# Substitutions in an antibody Fv against a bacterial macro domain

The starting design was an antibody Fv modelled against a macro domain-containing protein from the Terrabacteria group.

Target: MITEAAGNLLQADVDALVNTVNTAGVMGKGIALQFRRAYPEMFVAYQDAAKAGQLELGRMHVWPTGSFTGPRYVINFPTKGHWRSRSRLTDVERGLGDLVRVVGELNVRSLAVPPLGCGHGGLDWQQVEPRIRAAFGDLDQDVHVLLYPPEGPPLAVASHAQPSDRR

Starting design: VH: EVQLVESGGGLVKPGGSLRLSCAASGFTFSDDELSWVRQTPEKRLEWVATINPDGKKTYFPDSVQGRFTISRDNAKNSLYLQMNSLRAEDTAVYYCARRDASKSPGAFDSWGQGTTVTVSS VL: DIVMTQTPLSLSVTPGQPASISCKSSQSLVLYKDYYSLNWYLQKPGQSPQLLIYLASNRFSGVPDRFSGSGSGTDFTLKISRVEAEDVGVYYCLQSVRSPLTFGGGTKVEIK

Structure prediction before any mutation:
């Protein structure tokens, strides 16, 4: 079952939170920075995996939180190879296949999913949303997906906005 | 510095009730799950209760389920344990403990000094 | 319930010598891959418990490097490479994989 949600994804009452990341080991902007601040030991593990060449597009990086009252996992979903890069829809599609596998492996029954690759990655939500829905649409009815669409531009960002702050 | 200070312990007869409090400081109280852990006279440690950060989910072992209630007041940085239908085996030192999943996953990283509950006729 | 069995029940150790404490669980403590939710605590005389090791092998902040944790599955070990006078107390393991959370029975360490 897929339900649209709004607000702060990090506060979702789910078994697992999905985070969008690069494979270079940087969580510097946007939701990735919020995850780094909330889960500093997750960030250390993510950096170590990046240094070891273990992060790749199409494969999830999983961090167990150790909690039984809140999310049990943070699932880092690589959507680009470098924090300056754009995302590719084919990389999101491969990643969604692995995300579904991981959800089953971990027996996750509820999941919060951000708009994968749509912020700084530059992908169009109209193309990404159907793929998220298709990936989870063939599953058992026992997995609840909270889908967080991109918020509209929070304010009009002038055309002179700094490109280096886009992630 | 993280501080957790328990109070409300004392002597109570079997079947009686007691309410424990834990005053917290030095961290963002509303971000963390909180627990009560007790230590018996035989020095065994037993988990007693856990409450999630917003206070809506509570967890107990079978030994106290239905008799104990855990609650929190995030505005006052306070955690509570209401203990009803007390039994001799509830005699213990009761600790307030914090679990910060982000820094020590799965672990109680901060403990109070404890408050003593004695259930005796 | 997951039963946690610690051995030995007590240790007398000459200062500067190593010590080793075993914790065995009745079920696997795996969270994910190589992550095990097994914690070690020390309770010094007259004090509340303090965290030493989390996720089986990670030293908590401020814990001396003479403490190390290891193990997997159901078998876990806490080692003290050189016991010091301040290490006296009761050591407990805790599993936090499955409710109810359960502690080992404790291992008393003293200096002889």
């Amino acid at each position: 079952m897929i339900t649209e949600a709004a607000g702060n994804l990090l506060q979702a009452d789910v078994d697992a939170l999905v985070n969008t990341v690069n494979t270079a080991g940087v969580m510097g902007k946007g939701i990735a920075l919020q995850f780094r601040r909330a889960y500093p030991e997750m960030f250390v593990a993510y950096q170590d995996a990046a240094k070891a060449g273990q992060l790749e597009l199409g494969r999830m990086h999983v961090w167990p939180t150790g909690s039984f009252t809140g999310p049990r996992y943070v699932i880092n979903f690589p959507t680009k190879g470098h924090w300056r890069s754009r995302s590719r829809l084919t990389d999101v599609e491969r990643g969604l296949g692995d995300l579904v596998r991981v959800v089953g492996e971990l027996n996750v029954r509820s999941l919060a999913v951000p708009p994968l690759g749509c912020g700084h990655g530059g992908l169009d939500w109209q193309q990404v949303e159907p793929r998220i829905r298709a990936a989870f649409g063939d599953l058992d009815q026992d997995v609840h997906v909270l889908l967080y669409p991109p918020e509209g531009p929070p304010l009009a960002v002038a055309s002179h906005a700094q490109p280096s702050d886009r992630r | 510095e993280v501080q957790l200070v328990e109070s409300g312990g004392g002597l109570v007869k079997p079947g009686g009730s007691l309410r424990l409090s834990c005053a917290a400081s030095g961290f963002t109280f509303s971000d963390d799950e909180l627990s009560w852990v007790r230590q018996t006279p035989e020095k065994r440690l037993e988990w007693v209760a856990t409450i999630n950060p917003d206070g809506k989910k509570t967890y107990f072992p079978d030994s106290v389920q239905g008799r104990f209630t855990i609650s929190r007041d995030n505005a006052k940085n306070s955690l509570y344990l209401q203990m009803n239908s007390l039994r001799a085996e509830d005699t213990a030192v009761y600790y307030c403990a914090r679990r910060d999943a982000s820094k020590s996953p799965g672990a109680f990283d901060s403990w109070g000094q404890g408050t003593t509950v004695t259930v005796s006729s | 319930d997951i039963v946690m069995t610690q051995t030995p029940l007590s240790l007398s150790v000459t200062p500067g010598q190593p010590a080793s404490i075993s914790c065995k669980s009745s079920q696997s403590l795996v969270l994910y891959k190589d992550y095990y939710s097994l914690n070690w605590y020390l309770q010094k005389p007259g004090q509340s418990p303090q965290l030493l090791i989390y996720l089986a092998s990670n030293r908590f902040s401020g814990v001396p490097d003479r403490f190390s944790g290891s193990g997997s599955g159901t078998d876990f070990t806490l080692k003290i490479s050189r016991v010091e006078a301040e290490d006296v107390g009761v050591y407990y393991c805790l599993q936090s994989v499955r409710s109810p959370l359960t502690f080992g029975g404790g291992t008393k360490v003293e200096i002889k």

Numbering runs sequentially along each chain. Binder residues carry a VH or VL label, and the rest belong to the target. All structures and outcomes here came from a structural model and remain unverified predictions.

The Fv sat over the target loop from T65 to G70. VH E33 hydrogen-bonded to S67 and T69, VH G106 paired backbone to backbone with G66, and side chains from both chains surrounded F68. CDR-L1 covered the adjoining strand from V62 to P64. Elsewhere, VH K57 formed a salt bridge with D13, while VH S102 and VL Y54 met the helical residues P40 and E41, respectively.

Each design was built on the best one so far, the incumbent, and compared with it.

## 1. VH N52F

VH N52, in CDR-H2, only grazed target T69. Phenylalanine here was predicted to impair binding severely, and the model could no longer place the Fv with confidence. A bulky ring may not fit where the small amide lay beside the loop.

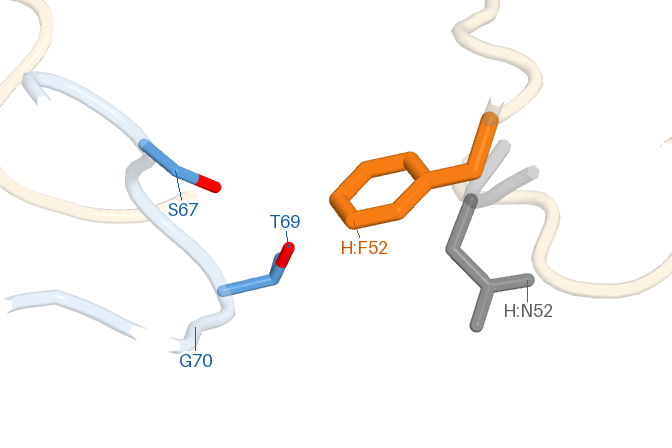
VH N52F near target S67, T69 and G70, with the old side chain gray, the new one orange and target residues blue. Each close-up shows one of several predicted models, with close polar atoms joined by dashes; the discussion ignores those that don't recur across predictions.

## 2. VH K103W

In CDR-H3, VH K103 made only glancing contact with target E41. With tryptophan, predicted binding was essentially unchanged, so the starting design stayed. The indole packed on P40, but that peripheral contact may have been worth no more than a positive charge near the glutamate.

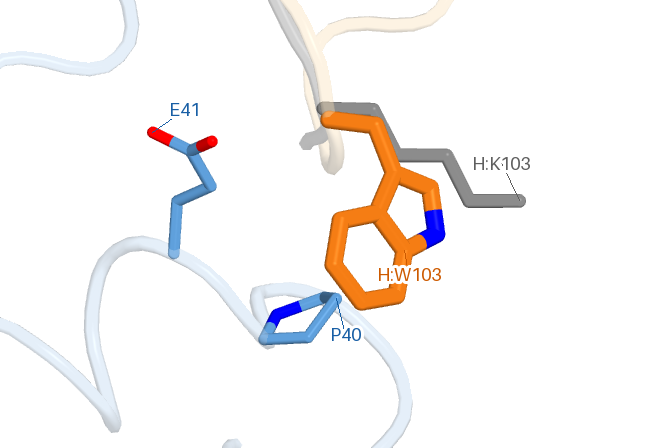
VH K103W with target P40 and E41.

## 3. VH R99Q

VH R99, at the base of CDR-H3, hydrogen-bonded to the target G66 backbone and packed against F68. The glutamine design underperformed in silico. The new side chain made no lasting contact, VH T50 and VH Y59 came off F68, and VL Y54 no longer packed on E41. Arginine's broad, flat guanidinium had probably helped seat F68.

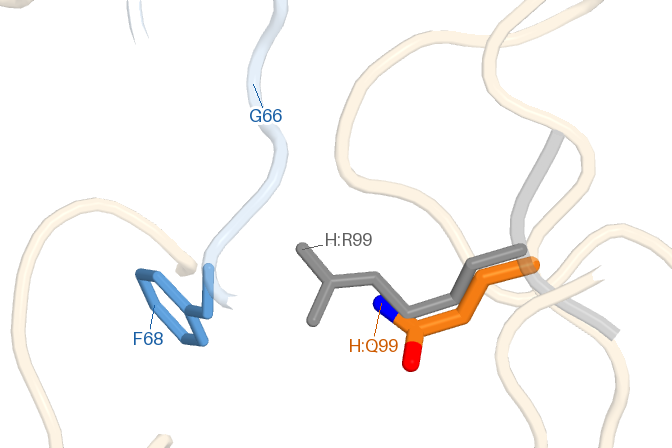
VH R99Q with target G66 and F68.

## 4. VL Y32K

VL Y32, in CDR-L1, lay across target V62, P64 and L106. Lysine was expected to hurt badly, and no reliable pose emerged. This patch is nonpolar, and a flexible, charged side chain is likely a poor replacement for the ring that covered it.

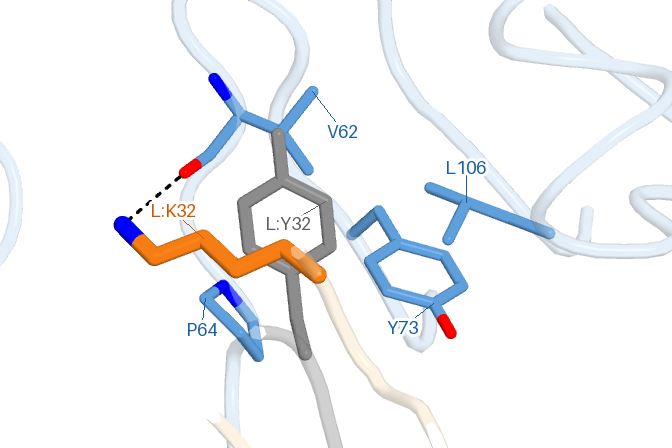
VL Y32K with target V62, P64, Y73 and L106.

## 5. VH K57N

VH K57 reached from CDR-H2 to form the salt bridge with target D13. Asparagine was predicted to weaken binding sharply, leaving the placement of the Fv uncertain. Being short and neutral, it could not have kept the ion pair, which suggested that the bridge mattered.

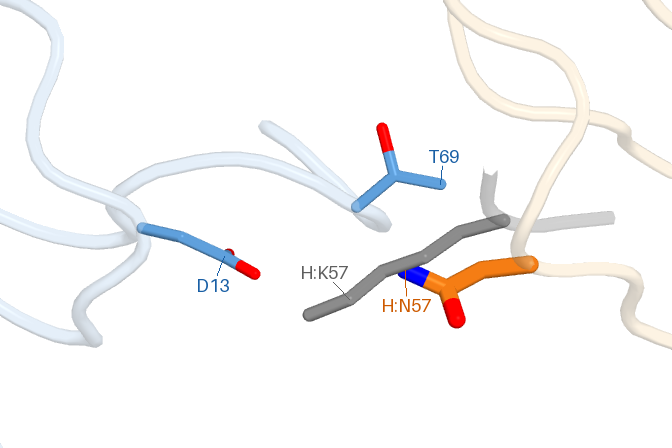
VH K57N with target D13 and T69.

## 6. VH K57R

Arginine was next to replace the lysine paired with target D13. Predicted binding was reduced, though less than with asparagine. The salt bridge survived and VL L55 gained contact with W63, but VH S102 lost P40. The larger guanidinium may have kept the pairing at the cost of a less favorable fit.

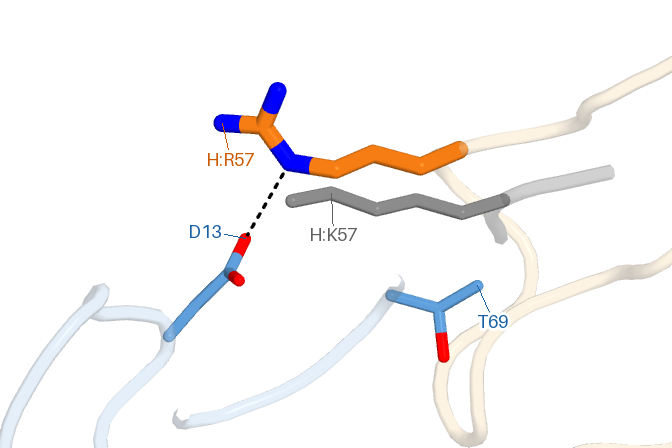
VH K57R with target D13 and T69.

## 7. VH K57Q

The same lysine, still bridging to target D13, was changed to glutamine. This design underperformed by a wide margin in silico and had no dependable pose. Extra reach did not rescue a neutral amide, so the position seemed to need positive charge, best supplied by lysine.

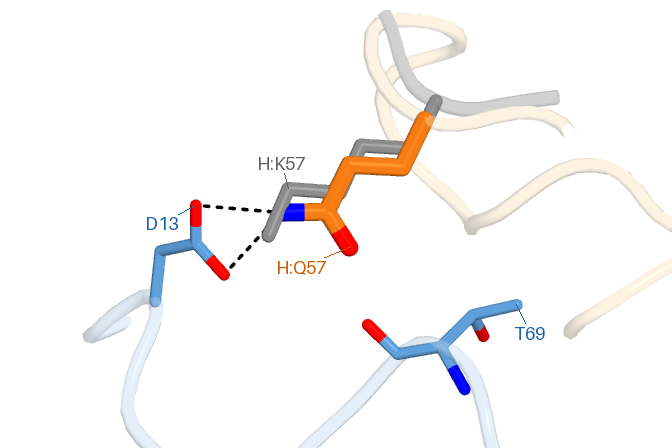
VH K57Q with target D13 and T69.

## 8. VH P105D

VH P105, in CDR-H3, brushed target E41, W63, T65 and G66. Aspartate was predicted to impair binding greatly, and the model did not settle on a complex. It may have brought a negative charge too near E41, or loosened the loop that presents the VH G106 backbone to G66.

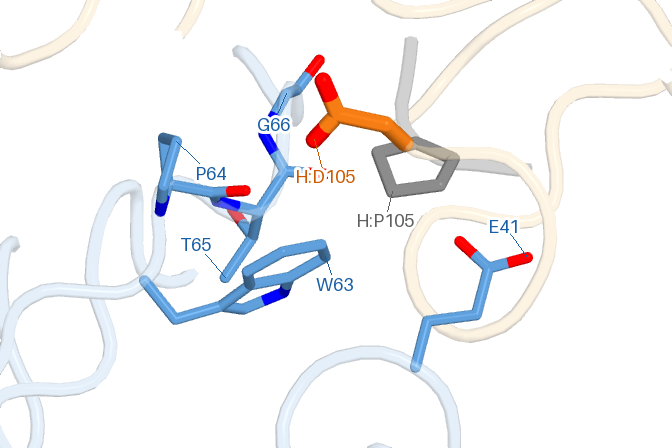
VH P105D with target E41, W63, P64, T65 and G66.

## 9. VL L31E

VL L31 packed on target P64, and its backbone hydrogen-bonded to Y73. With glutamate, predicted binding was much reduced and the pose became uncertain. Glutamate has the same backbone groups, so the likelier problem was a carboxylate against the nonpolar proline ring.

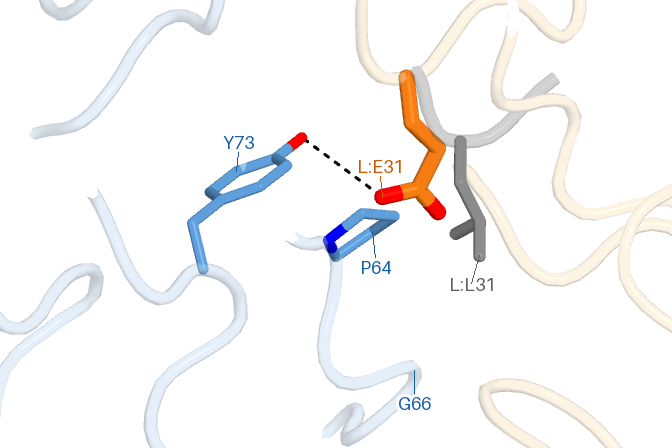
VL L31E with target P64, G66 and Y73.

## 10. VH E33S

From CDR-H1, VH E33 hydrogen-bonded to target S67 and T69 and also packed on T69. Serine was expected to hurt considerably, and it yielded no trustworthy pose. One short hydroxyl probably could not span the two target hydroxyls as the carboxylate had.

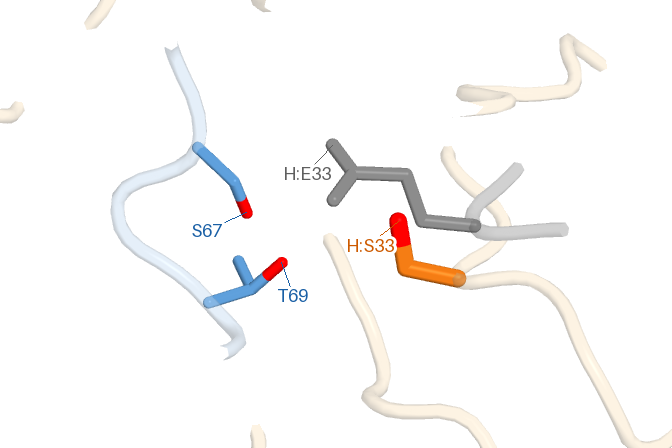
VH E33S with target S67 and T69.

## 11. VH R99H

Histidine was tried in place of the arginine that touched target F68 and the G66 backbone. It was predicted to improve binding, and this design became the incumbent.

The imidazole gave up the G66 hydrogen bond and packed on S67 and F68. VH E33 gained packing on both and a hydrogen bond to the F68 backbone, although VH Y59 lost its contact with F68. A compact ring may have supported F68, as glutamine had not, while leaving VH E33 more room than arginine did.

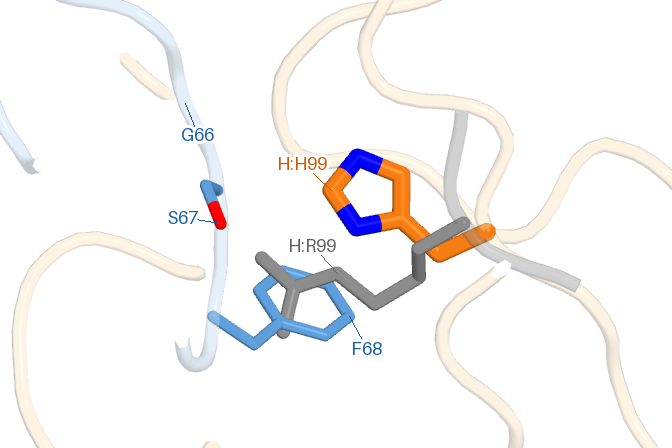
VH R99H with target G66, S67 and F68.

## 12. VH A101V

On the VH R99H background, the CDR-H3 residue VH A101 scarcely reached target T65 and S67. Valine was predicted to strengthen binding substantially, making VH R99H/A101V the incumbent. It packed against T65, S67 and also Y39. Its two extra methyl groups apparently filled space that alanine had left open, burying more surface with little flexibility to lose.

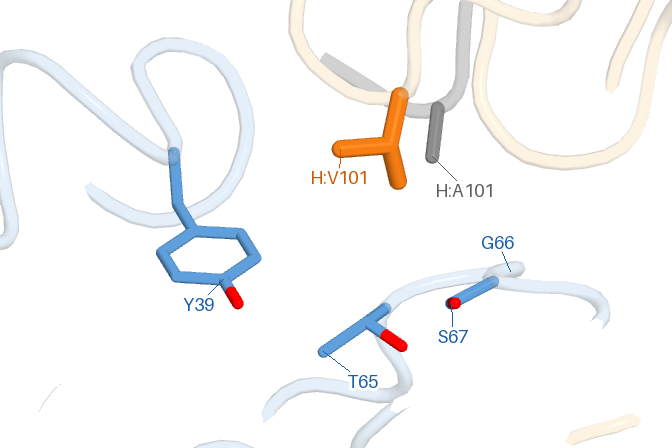
VH A101V with target Y39, T65, G66 and S67.

## 13. VL Y32Q

The tyrosine covering target V62, P64 and L106 was changed to glutamine. The design fell far short of the incumbent in silico.

The pose shifted, and glutamine packed on and hydrogen-bonded to target H61 instead. VH K57 and VH Y59 gained hydrogen bonds to the T69 backbone, and VH H99 to the G66 backbone. However, VH V101 lost T65, VH S102 lost P40 and VL Y35 lost W63. Together with the lysine result, this suggested that the ring's nonpolar packing held the Fv in place, and that new hydrogen bonds could not make up for it.

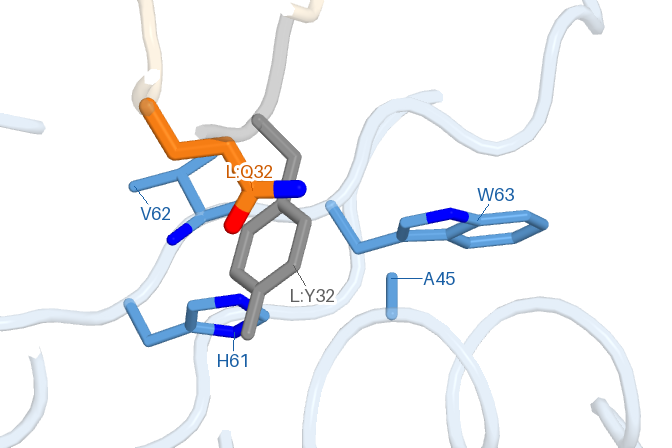
VL Y32Q with target A45, H61, V62 and W63, the old binder superposed on the new pose.

## 14. VL N58D

VL N58, in CDR-L2, lay just within reach of target E41. Aspartate was predicted to weaken binding. It has nearly the same shape as asparagine but put a negative charge close to E41, making repulsion the likely cause.

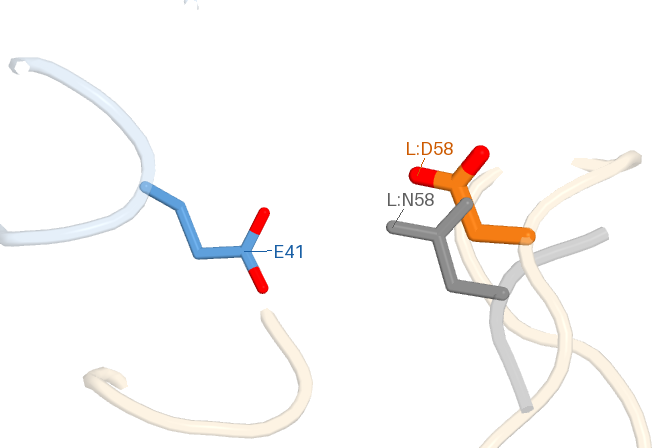
VL N58D with target E41.

## 15. VL S96E

In the incumbent, VL S96 of CDR-L3 packed against target F68. With glutamate, predicted binding dropped steeply. The new side chain held no contact, VH H99 lost its packing on F68, and VH E33 lost its packing on S67 and F68. VH Y59 regained F68 and VH P105 picked up W63, without making good the loss. A long, charged side chain probably disrupted the pocket around the phenyl ring.

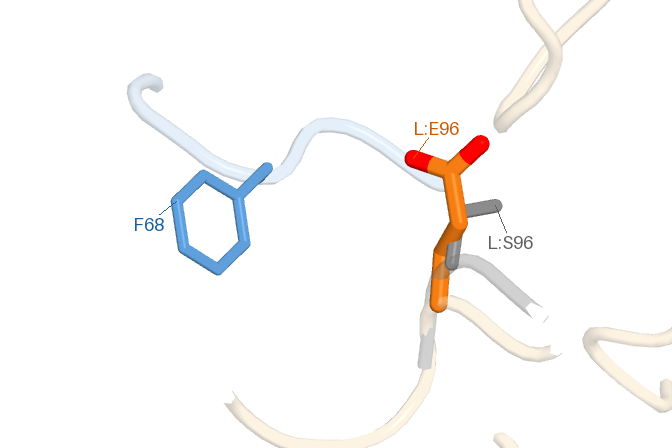
VL S96E with target F68.

## 16. VL F60Y

VL F60, in CDR-L2, had no persistent contact with the target. Tyrosine left predicted binding about the same, and the incumbent stayed. It made no contact either, so the added hydroxyl presumably had no partner on the target.

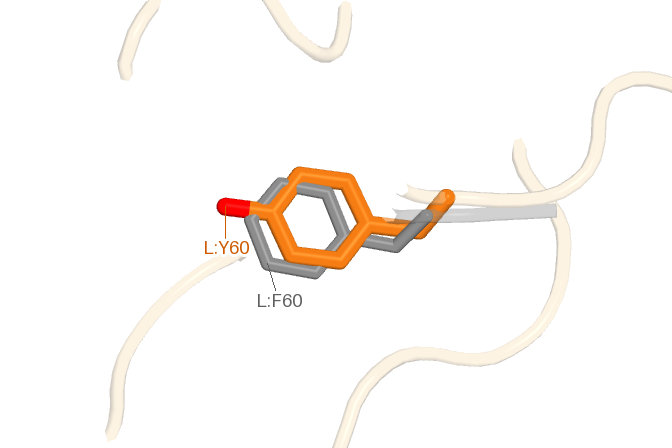
VL F60Y, with no target residue near enough to draw.

## The best design

The best design was VH R99H/A101V, with two substitutions in CDR-H3. It far outperformed the starting design in silico, and its interface was modelled with confidence.

Final design: VH: EVQLVESGGGLVKPGGSLRLSCAASGFTFSDDELSWVRQTPEKRLEWVATINPDGKKTYFPDSVQGRFTISRDNAKNSLYLQMNSLRAEDTAVYYCARHDVSKSPGAFDSWGQGTTVTVSS VL: DIVMTQTPLSLSVTPGQPASISCKSSQSLVLYKDYYSLNWYLQKPGQSPQLLIYLASNRFSGVPDRFSGSGSGTDFTLKISRVEAEDVGVYYCLQSVRSPLTFGGGTKVEIK

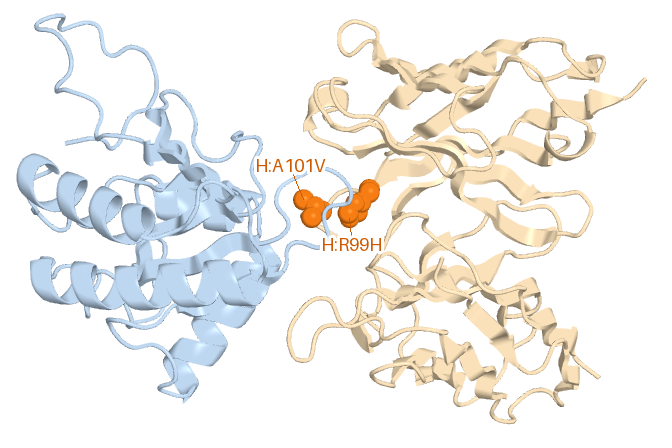
The final complex, with the target pale blue, the binder pale orange and the side chains of VH R99H/A101V as orange spheres.

## What this target wants from a binder

The predictions favored a close fit around the target loop from T65 to T69. That meant glutamate at VH 33 to hydrogen-bond with S67 and T69, histidine's compact ring at VH 99 against S67 and F68, and a small branched hydrophobe, valine, at VH 101 against Y39, T65 and S67. VH T50, VH F108, VL S96 and VL L101 completed the pocket for F68, and VH G106 kept its backbone bond to G66.

Beyond the loop, the model preferred nonpolar cover for V62, P64 and L106, supplied by leucine at VL 31 and tyrosine at VL 32, and lysine at VH 57 opposite D13. The contacts of VL Y35 with W63 and P64, and of VL Y54 with E41, were present in the final design but were never tested by substitution.

The predictions argued against acidic side chains near E41 (VH 105, VL 58), on P64 (VL 31) or beside F68 (VL 96). They also disfavored lysine or glutamine at VL 32, a neutral amide at VH 57 or VH 99, a short side chain at VH 33 and a bulky ring at VH 52. Aromatic substitutions at VH 103 and VL 60 were tolerated but brought no predicted gain.